Changing a minibinder against Transmembrane protein 222, one mutant at a time

The target is Transmembrane protein 222, from Bilateria.
Target sequence: MMDDPSLIDSRTDKIDPRRLRYPHSLVWTPIPLLSWLFPFIGHMGIGRTDGVIRDFAGPYYVSEDNMAFGRPTRYLQLDLSRVPGPNPRGNYDRAVEQASDEYKNRMHNLFCDNCHNHVAMALNTMNYNRKQSYNMINLTFWMFFRGKYVR
Starting binder sequence: NKLLEEIKKLEKLAKERVKNKKLKKFFSFILKLMEKVLKEFDYSHNHKKKEFYKDIFKQILEFMYKIIKAQ

This is the structural model for those sequences.
């Protein structure tokens, strides 16, 4: 009964790892080899307000509900009150979609234009916390030092 | 597997070109780990995930090649 999507409560902000639903959250999972050598390096995605994850998962490919390298092991649920404007949920989801549409047209570059840059573009587009300064480096360390563990 | 062949070629090149012993050992360690991960990856992942991981490895190899060539 709780698993029927048509019966889901209008409040969709609850993290549900079993259903892979991470509402308005940054998510992270290790990449074999890279995370073993450098624990702060991994794969990052962003959840819509309905909890469905989007991630830049290769050249010209932004996935939906199919996160690369496996299930999230860490997450940061964002505070929608920090999304400026009269419709924070709508603005959040529009920014995620705009970033996703852009990254569908981008080649993947491990060093300068990867999954972190897709997430950064979404946060910068929505002006999260009234900032436009998100980037690969600060997102990596934000998740490393502040990310909650899934479990 | 063409990527495995590239890894082995780079191992040989690193032994020939890299004079610093610590750096040579580091490259050898990384390349052998990539080889191991790639073999296990081929057994267990779908096509899209395999292609993304191969793209990441190719980018790492290109970067390592530039460093080794500059030696």
């Amino acid at each position: 009964m709780m698993d029927d999507p048509s019966l889901i409560d209008s409040r969709t902000d609850k993290i549900d790892p079993r259903r892979l639903r991470y509402p308005h959250s940054l998510v992270w999972t290790p990449i074999p080899l890279l995370s073993w050598l450098f624990p702060f390096i991994g794969h990052m995605g962003i959840g819509r307000t309905d909890g469905v994850i989007r991630d830049f998962a290769g050249p010209y490919y932004v996935s939906e509900d199919n996160m690369a390298f496996g299930r999230p092991t860490r997450y940061l649920q964002l505070d929608l009150s920090r999304v400026p404007g009269p419709n924070p949920r709508g603005n959040y989801d529009r920014a995620v979609e705009q970033a996703s549409d852009e990254y569908k047209n981008r080649m993947h570059n491990l060093f300068c234009d990867n999954c972190h840059n897709h997430v950064a573009m979404a946060l910068n587009t929505m002006n999260y916390n009234r900032k436009q300064s998100y980037n690969m480096i600060n997102l990596t360390f934000w998740m490393f030092f502040r990310g909650k563990y899934v479990r | 597997n063409k990527l495995l062949e590239e890894i082995k070629k780079l191992e040989k090149l690193a032994k020939e070109r890299v004079k610093n012993k610590k750096l040579k050992k580091f490259f050898s360690f990384i390349l052998k780990l990539m080889e191991k991960v790639l073999k296990e990856f081929d057994y267990s992942h779908n096509h899209k995930k395999k292609e993304f991981y191969k793209d990441i490895f190719k980018q790492i190899l290109e970067f390592m090649y530039k460093i080794i060539k500059a030696q």
Everything said here about structure and binding comes from computational prediction, not from laboratory measurement.

1. Q: The parent is always the best design so far, here the starting binder. Take the change Q59E, in the binder's helix 3. Is its effect on affinity positive, negative, or null?
A: Negative, by prediction, so the parent stays. In the parent, the side chain of binder Q59 hydrogen-bonds to the target's H108, to the backbone of H108 and L110, and rests against N109 and L110. For the mutant the model settles on no clear placement, so there are no new contacts to compare. A likely reason is charge: glutamate is about the same size as glutamine but brings a negative charge where a neutral amide was working.

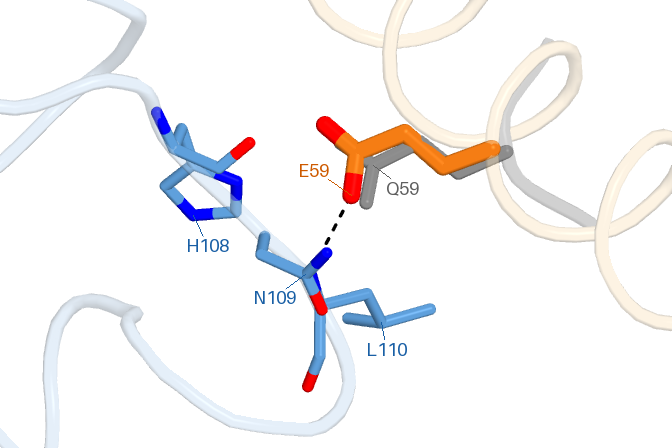
Close-up of Q59E, with the old side chain in gray, the new one in orange and the target's H108, N109 and L110 in blue. Dashes in these pictures mark polar contacts in a single prediction; the text counts only contacts that most of the models share.

2. Q: We are deciding which designs to keep, so may I ask whether the F52I + F57V mutant, with both changes in binder helix 3, should bind the target worse than the parent?
A: Yes, worse than the parent, according to the prediction, and the parent is kept. Binder F52 sits among the target's H43, A57, G58, A68, F69 and H108, while binder F57 touches the target's L33. The mutant has no reliable modelled pose. Both changes swap a broad aromatic ring for a smaller aliphatic side chain, which probably fills less space, but the pair cannot tell us which one matters.

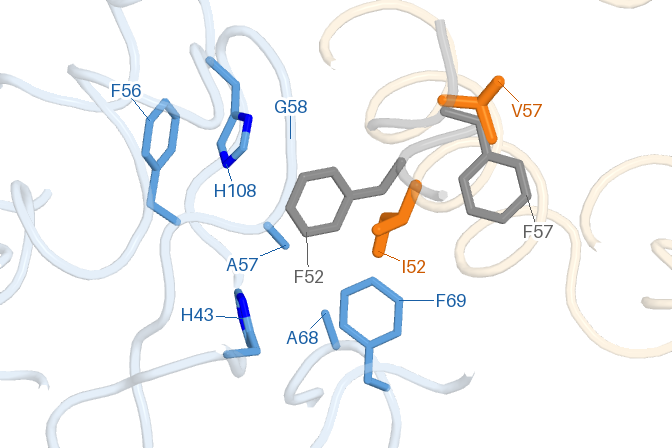
Close-up of F52I + F57V beside the target's H43, F56, A57, G58, A68, F69 and H108.

3. Q: Sorry for my English, but I want to ask: after the L33E change, in binder helix 2, is the binding to the target going down?
A: Yes, it is predicted to go down, and the parent is unchanged. Binder L33 lies against a target residue that happens to share its name and number, the target's own L33. So this is leucine on leucine, a greasy contact. With glutamate the model finds no dependable placement. The probable reason is that a charged side chain gains little from an oily neighbour and pays to leave water.

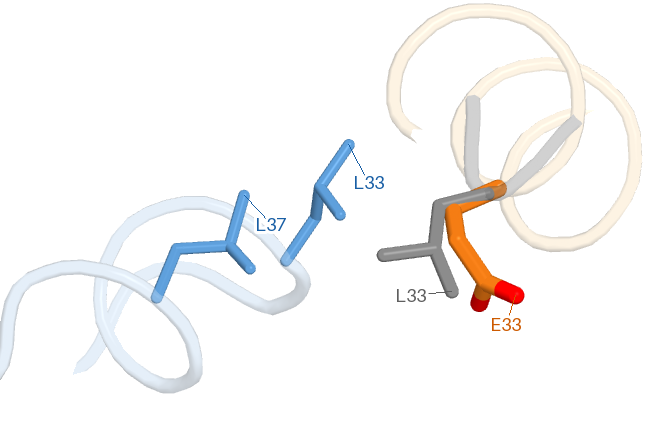
Close-up of L33E in the binder, with the target's L33 and L37.

4. Q: Now Q59S + F63L, both in binder helix 3. Is the effect on affinity positive, negative, or null?
A: Negative, in the prediction; the parent stays. Binder Q59 has the hydrogen bonds to H108 and L110 described above, and binder F63 rests against the target's F111. The mutant's pose is too uncertain to read. Serine is much shorter than glutamine and leucine lacks phenylalanine's ring, so either change could plausibly cost contact. Together they leave the blame undivided.

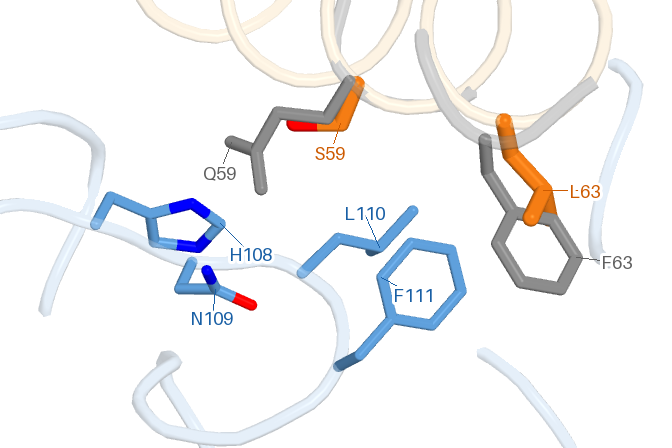
Close-up of Q59S + F63L, with the target's H108, N109, L110 and F111.

5. Q: Here Q59S comes alone, on the same parent. If we must choose which designs to keep, should this mutant bind worse than the parent?
A: Yes, it is expected to bind worse, and the parent is kept. Again no firm pose comes out for the mutant. This separates part of the previous pair: Q59S is enough by itself to lower the prediction, while the share of F63L stays unknown. Serine is polar too, so polarity alone does not seem to be sufficient; its short side chain probably cannot replace glutamine's reach.

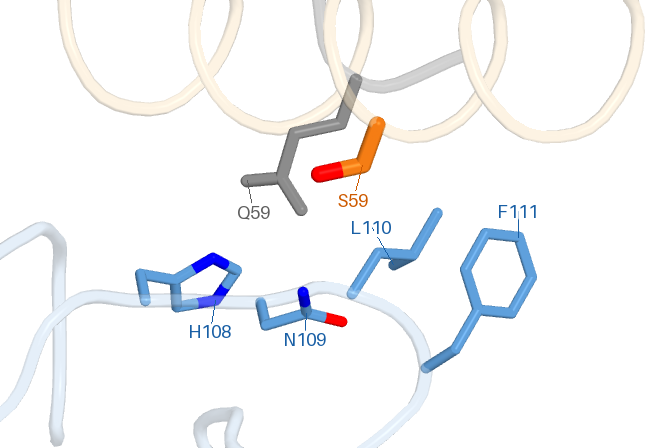
Close-up of Q59S on its own, with the target's H108, N109, L110 and F111.

6. Q: Sorry for my English again: after Y53T + Q59S, both in binder helix 3, is the binding to the target going down?
A: Yes, the model says it goes down, so the parent remains. Binder Y53 touches the target's I31, P32 and F69, and its side chain hydrogen-bonds to the backbone of P32. The mutant gives no trustworthy placement for either residue. Since Q59S already lowers the prediction alone, this result says little about Y53T, although threonine is smaller and has no aromatic ring.

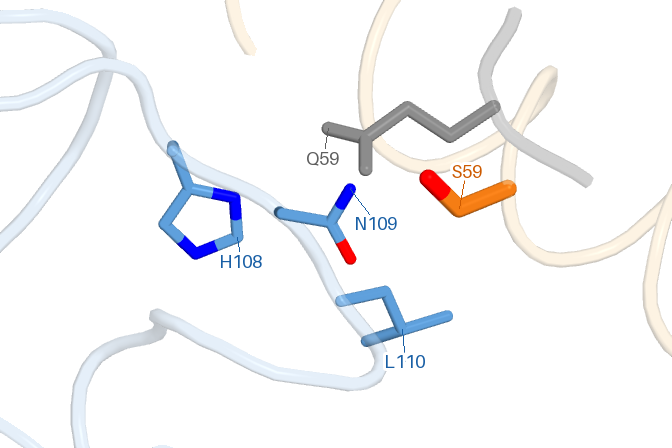
Close-up of the Q59S change from this mutant, with the target's H108, N109 and L110.

7. Q: Take D55H, in the middle of binder helix 3. Is its effect on affinity positive, negative, or null?
A: Positive, by prediction, and this mutant becomes the parent. Binder D55 only touches the target's P59. H55 keeps that contact, adds one with the target's H108, and hydrogen-bonds to both the side chain and the backbone of H108. Binder Q59 gives up its own bond to the H108 backbone in return. The gain probably comes from a larger, aromatic side chain that can both cover P59 and bond to H108.

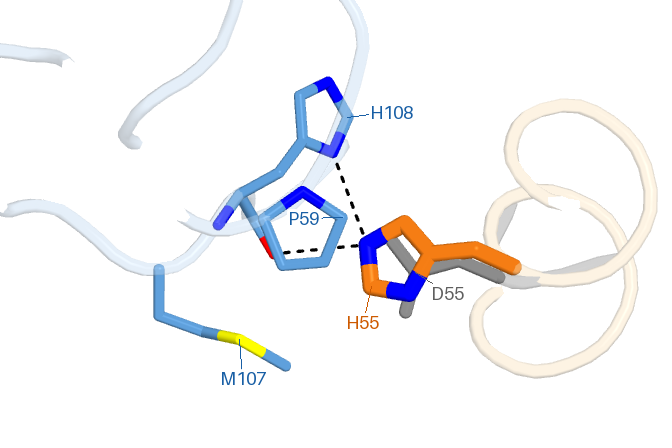
Close-up of D55H, with the target's P59, M107 and H108.

8. Q: We are sorting designs to keep or drop. Should the F57Y mutant, changed in binder helix 3, bind the target worse than the parent?
A: No, it should bind better, as far as the model can tell, and it is the new parent. Y57 still lies against the target's L33, and its side chain now hydrogen-bonds to the backbone of the target's P32. Binder Y53 loses its bond to that same backbone, so the bond changes hands. Binder I30 also gains contact with the target's L33. Tyrosine is phenylalanine plus a hydroxyl, which likely lets it keep the greasy contact and add a polar one.

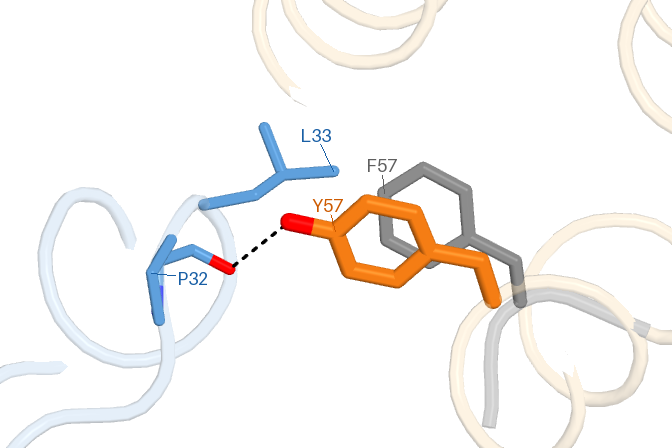
Close-up of F57Y, with the target's P32 and L33.

9. Q: Sorry to ask it in my simple English: on this new parent, when Q59E is tried again, is the binding going down?
A: Yes, it is predicted to go down, and the parent stays. This time the pose is readable. Binder E59 keeps the contacts with the target's N109 and L110 and the bond to the L110 backbone, and even gains a bond to H108. The contacts therefore do not explain the loss. The negative charge is a possible cost, as it was on the earlier parent.

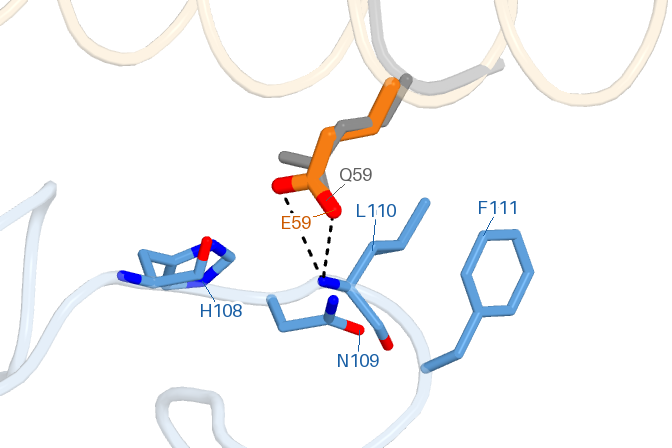
Close-up of Q59E on the newer parent, with the target's H108, N109, L110 and F111.

10. Q: What about L33Y in binder helix 2: is the effect on affinity positive, negative, or null?
A: Negative, in the model's view, so the parent is kept. Binder Y33 holds the contact with the target's L33 and adds one with the target's W36. On contacts alone it looks like a gain, so the list does not explain the result. Perhaps tyrosine is simply too bulky for this place, but that is a guess.

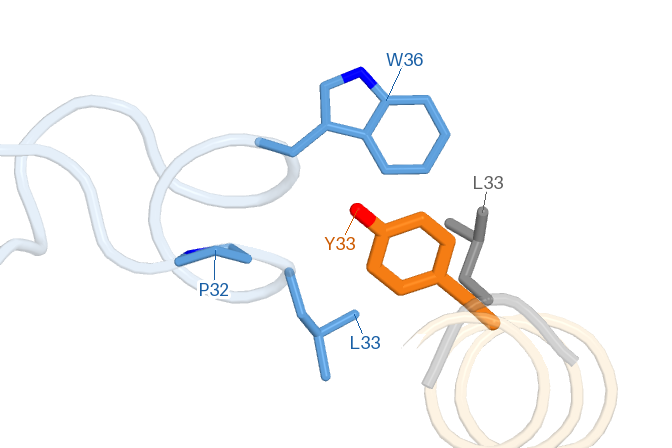
Close-up of L33Y in the binder, with the target's P32, L33 and W36.

11. Q: Choosing again what to keep: should the Q59N mutant bind the target worse than the parent?
A: Yes, worse, says the prediction, and the parent does not change. Binder N59 still bonds to the backbone of the target's L110 and touches L110, but it no longer reaches N109. Elsewhere, binder L33 gains the target's W36, while binder I30 loses the target's L33 and binder K49 loses a hydrogen bond to N66. Asparagine has the same amide as glutamine on a shorter side chain, so length is the likely problem.

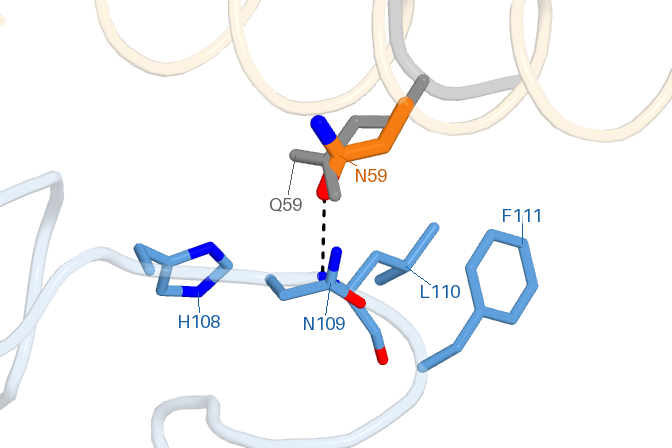
Close-up of Q59N, with the target's H108, N109, L110 and F111.

12. Q: Sorry for my English, but after K48H + F63W, both in binder helix 3, does the binding to the target go down?
A: Yes, it is computed to go down; the parent stays. Yet binder H48 still touches the target's Y61, as K48 did, and binder W63 still touches F111, as F63 did. The contacts give no reason, and the pair does not show which change is responsible.

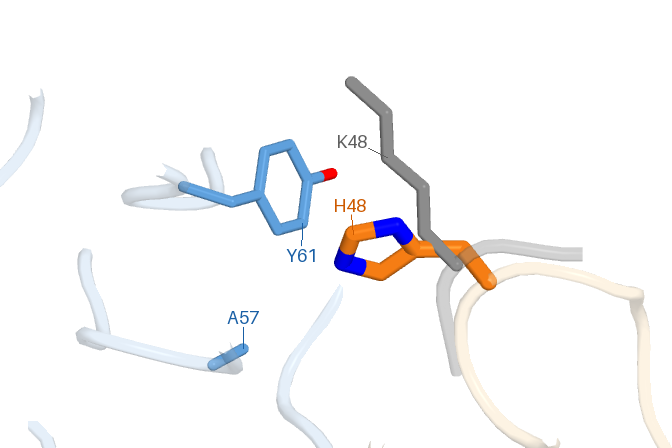
Close-up of the K48H change, with the target's A57 and Y61.

13. Q: M34Y swaps a flexible side chain for an aromatic one in binder helix 2. Is the effect on affinity positive, negative, or null?
A: Null, or close to it, by prediction, so the parent is kept. Binder Y34 touches the target's L33, just as M34 does. Around it, binder L33 gains W36 and Y53 gains a bond to the F69 backbone, while I30 loses the target's L33, Y53 loses P32 and I56 loses L110. These gains and losses may roughly cancel.

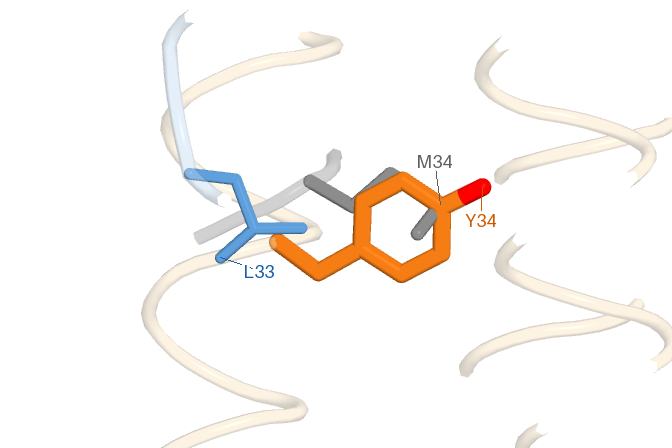
Close-up of M34Y, with the target's L33.

14. Q: For our list of designs to keep: should I30V + Y53L, in binder helices 2 and 3, bind worse than the parent?
A: No, it should bind much better, a large predicted gain, and this mutant becomes the parent. Binder V30 keeps the target's L37 but lets go of L33. Binder L53 keeps P32 and F69. Nearby, binder L33 now reaches W36 and I56 reaches I31. Y53 had already lost its bond to P32, so a purely greasy leucine may suit this spot better, but the two changes came together and neither can take the credit.

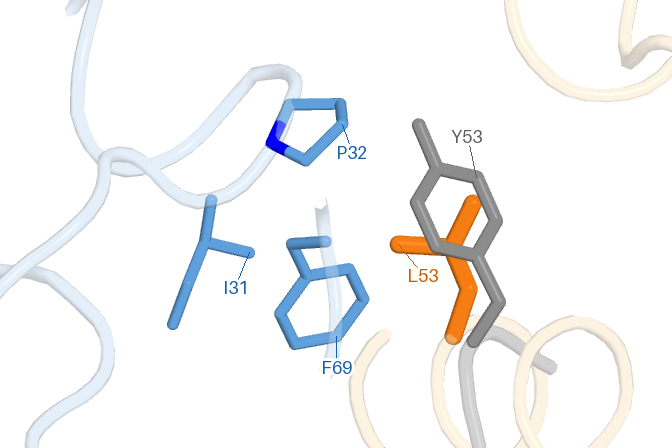
Close-up of the Y53L change, with the target's I31, P32 and F69.

15. Q: Sorry for my English: after F41Y + I60V, one in a binder loop and one in helix 3, is the binding going down?
A: No, it stays about level in the prediction, and the parent is kept. Binder F41 has no steady contact, whereas Y41 touches the target's P32. Binder V60 keeps L34 but loses L110, likely because valine is smaller than isoleucine. Binder Y57 also picks up L34. Small gains and a small loss may balance.

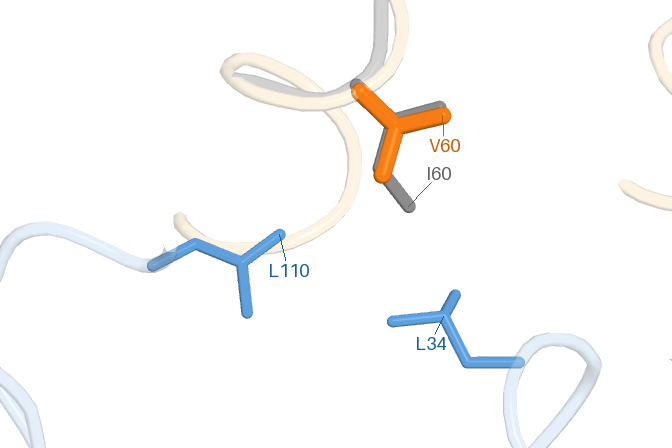
Close-up of the I60V change, with the target's L34 and L110.

16. Q: Consider N46D + K48H, in a binder loop and at helix 3. Is the effect on affinity positive, negative, or null?
A: Null, roughly, as modelled, so the parent stays. Binder D46 forms a hydrogen bond to the target's N66, which N46 hardly meets. Binder H48 keeps Y61 and bonds to the backbone of A57. These extra bonds bring no predicted gain, perhaps because each also costs the groups their contact with water.

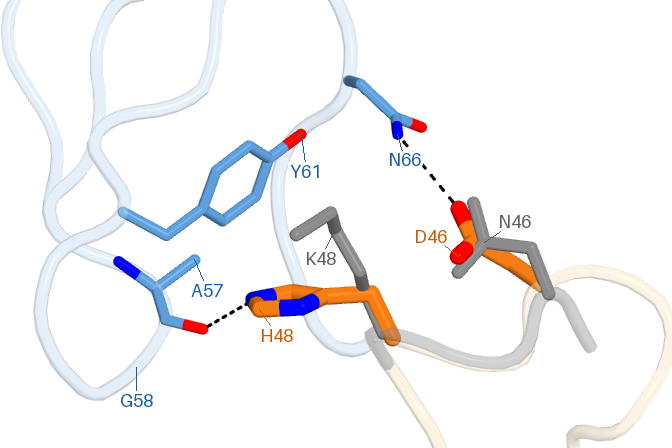
Close-up of N46D + K48H, with the target's A57, G58, Y61 and N66.

The overall best is the I30V + Y53L mutant, which also carries D55H and F57Y. It is predicted to bind far better than the starting binder.
Final binder sequence: NKLLEEIKKLEKLAKERVKNKKLKKFFSFVLKLMEKVLKEFDYSHNHKKKEFLKHIYKQILEFMYKIIKAQ

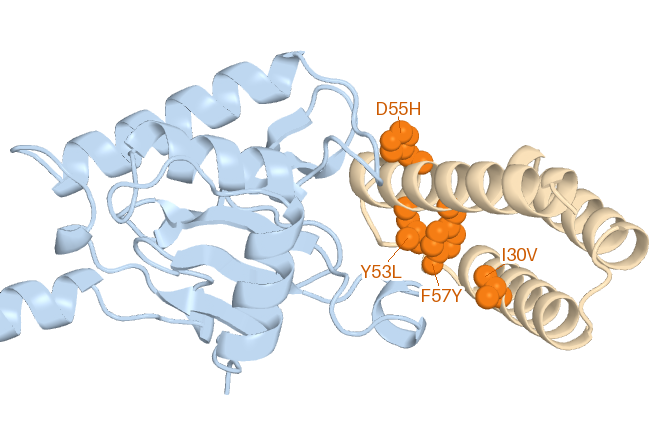
The whole final complex, with the target in pale blue, the binder in pale orange and the side chains that differ from the start as orange spheres.

What does this target want from a binder? The predictions favor greasy side chains along helices 2 and 3, with a few well-placed polar groups. Binder position 33 favors leucine against the target's L33 and W36; glutamate and tyrosine both do worse. Position 59 favors glutamine, long and neutral, beside N109 and L110; glutamate, serine and asparagine all fall short. Position 55 favors histidine, which meets P59 and H108, and position 57 favors tyrosine, which joins contact with L33 to a bond with the P32 backbone.

Other lessons carry more doubt. Valine at 30 and leucine at 53 are favored as a pair. Phenylalanine at 52, among H43, A57, G58, A68, F69 and H108, and at 63, against F111, looks worth keeping, but their replacements were only tried alongside other changes. Position 34 accepts methionine or tyrosine about equally. What to avoid is clearer: a negative charge at 33 or 59, a shortened side chain at 59, and the belief that an added contact always means a better prediction.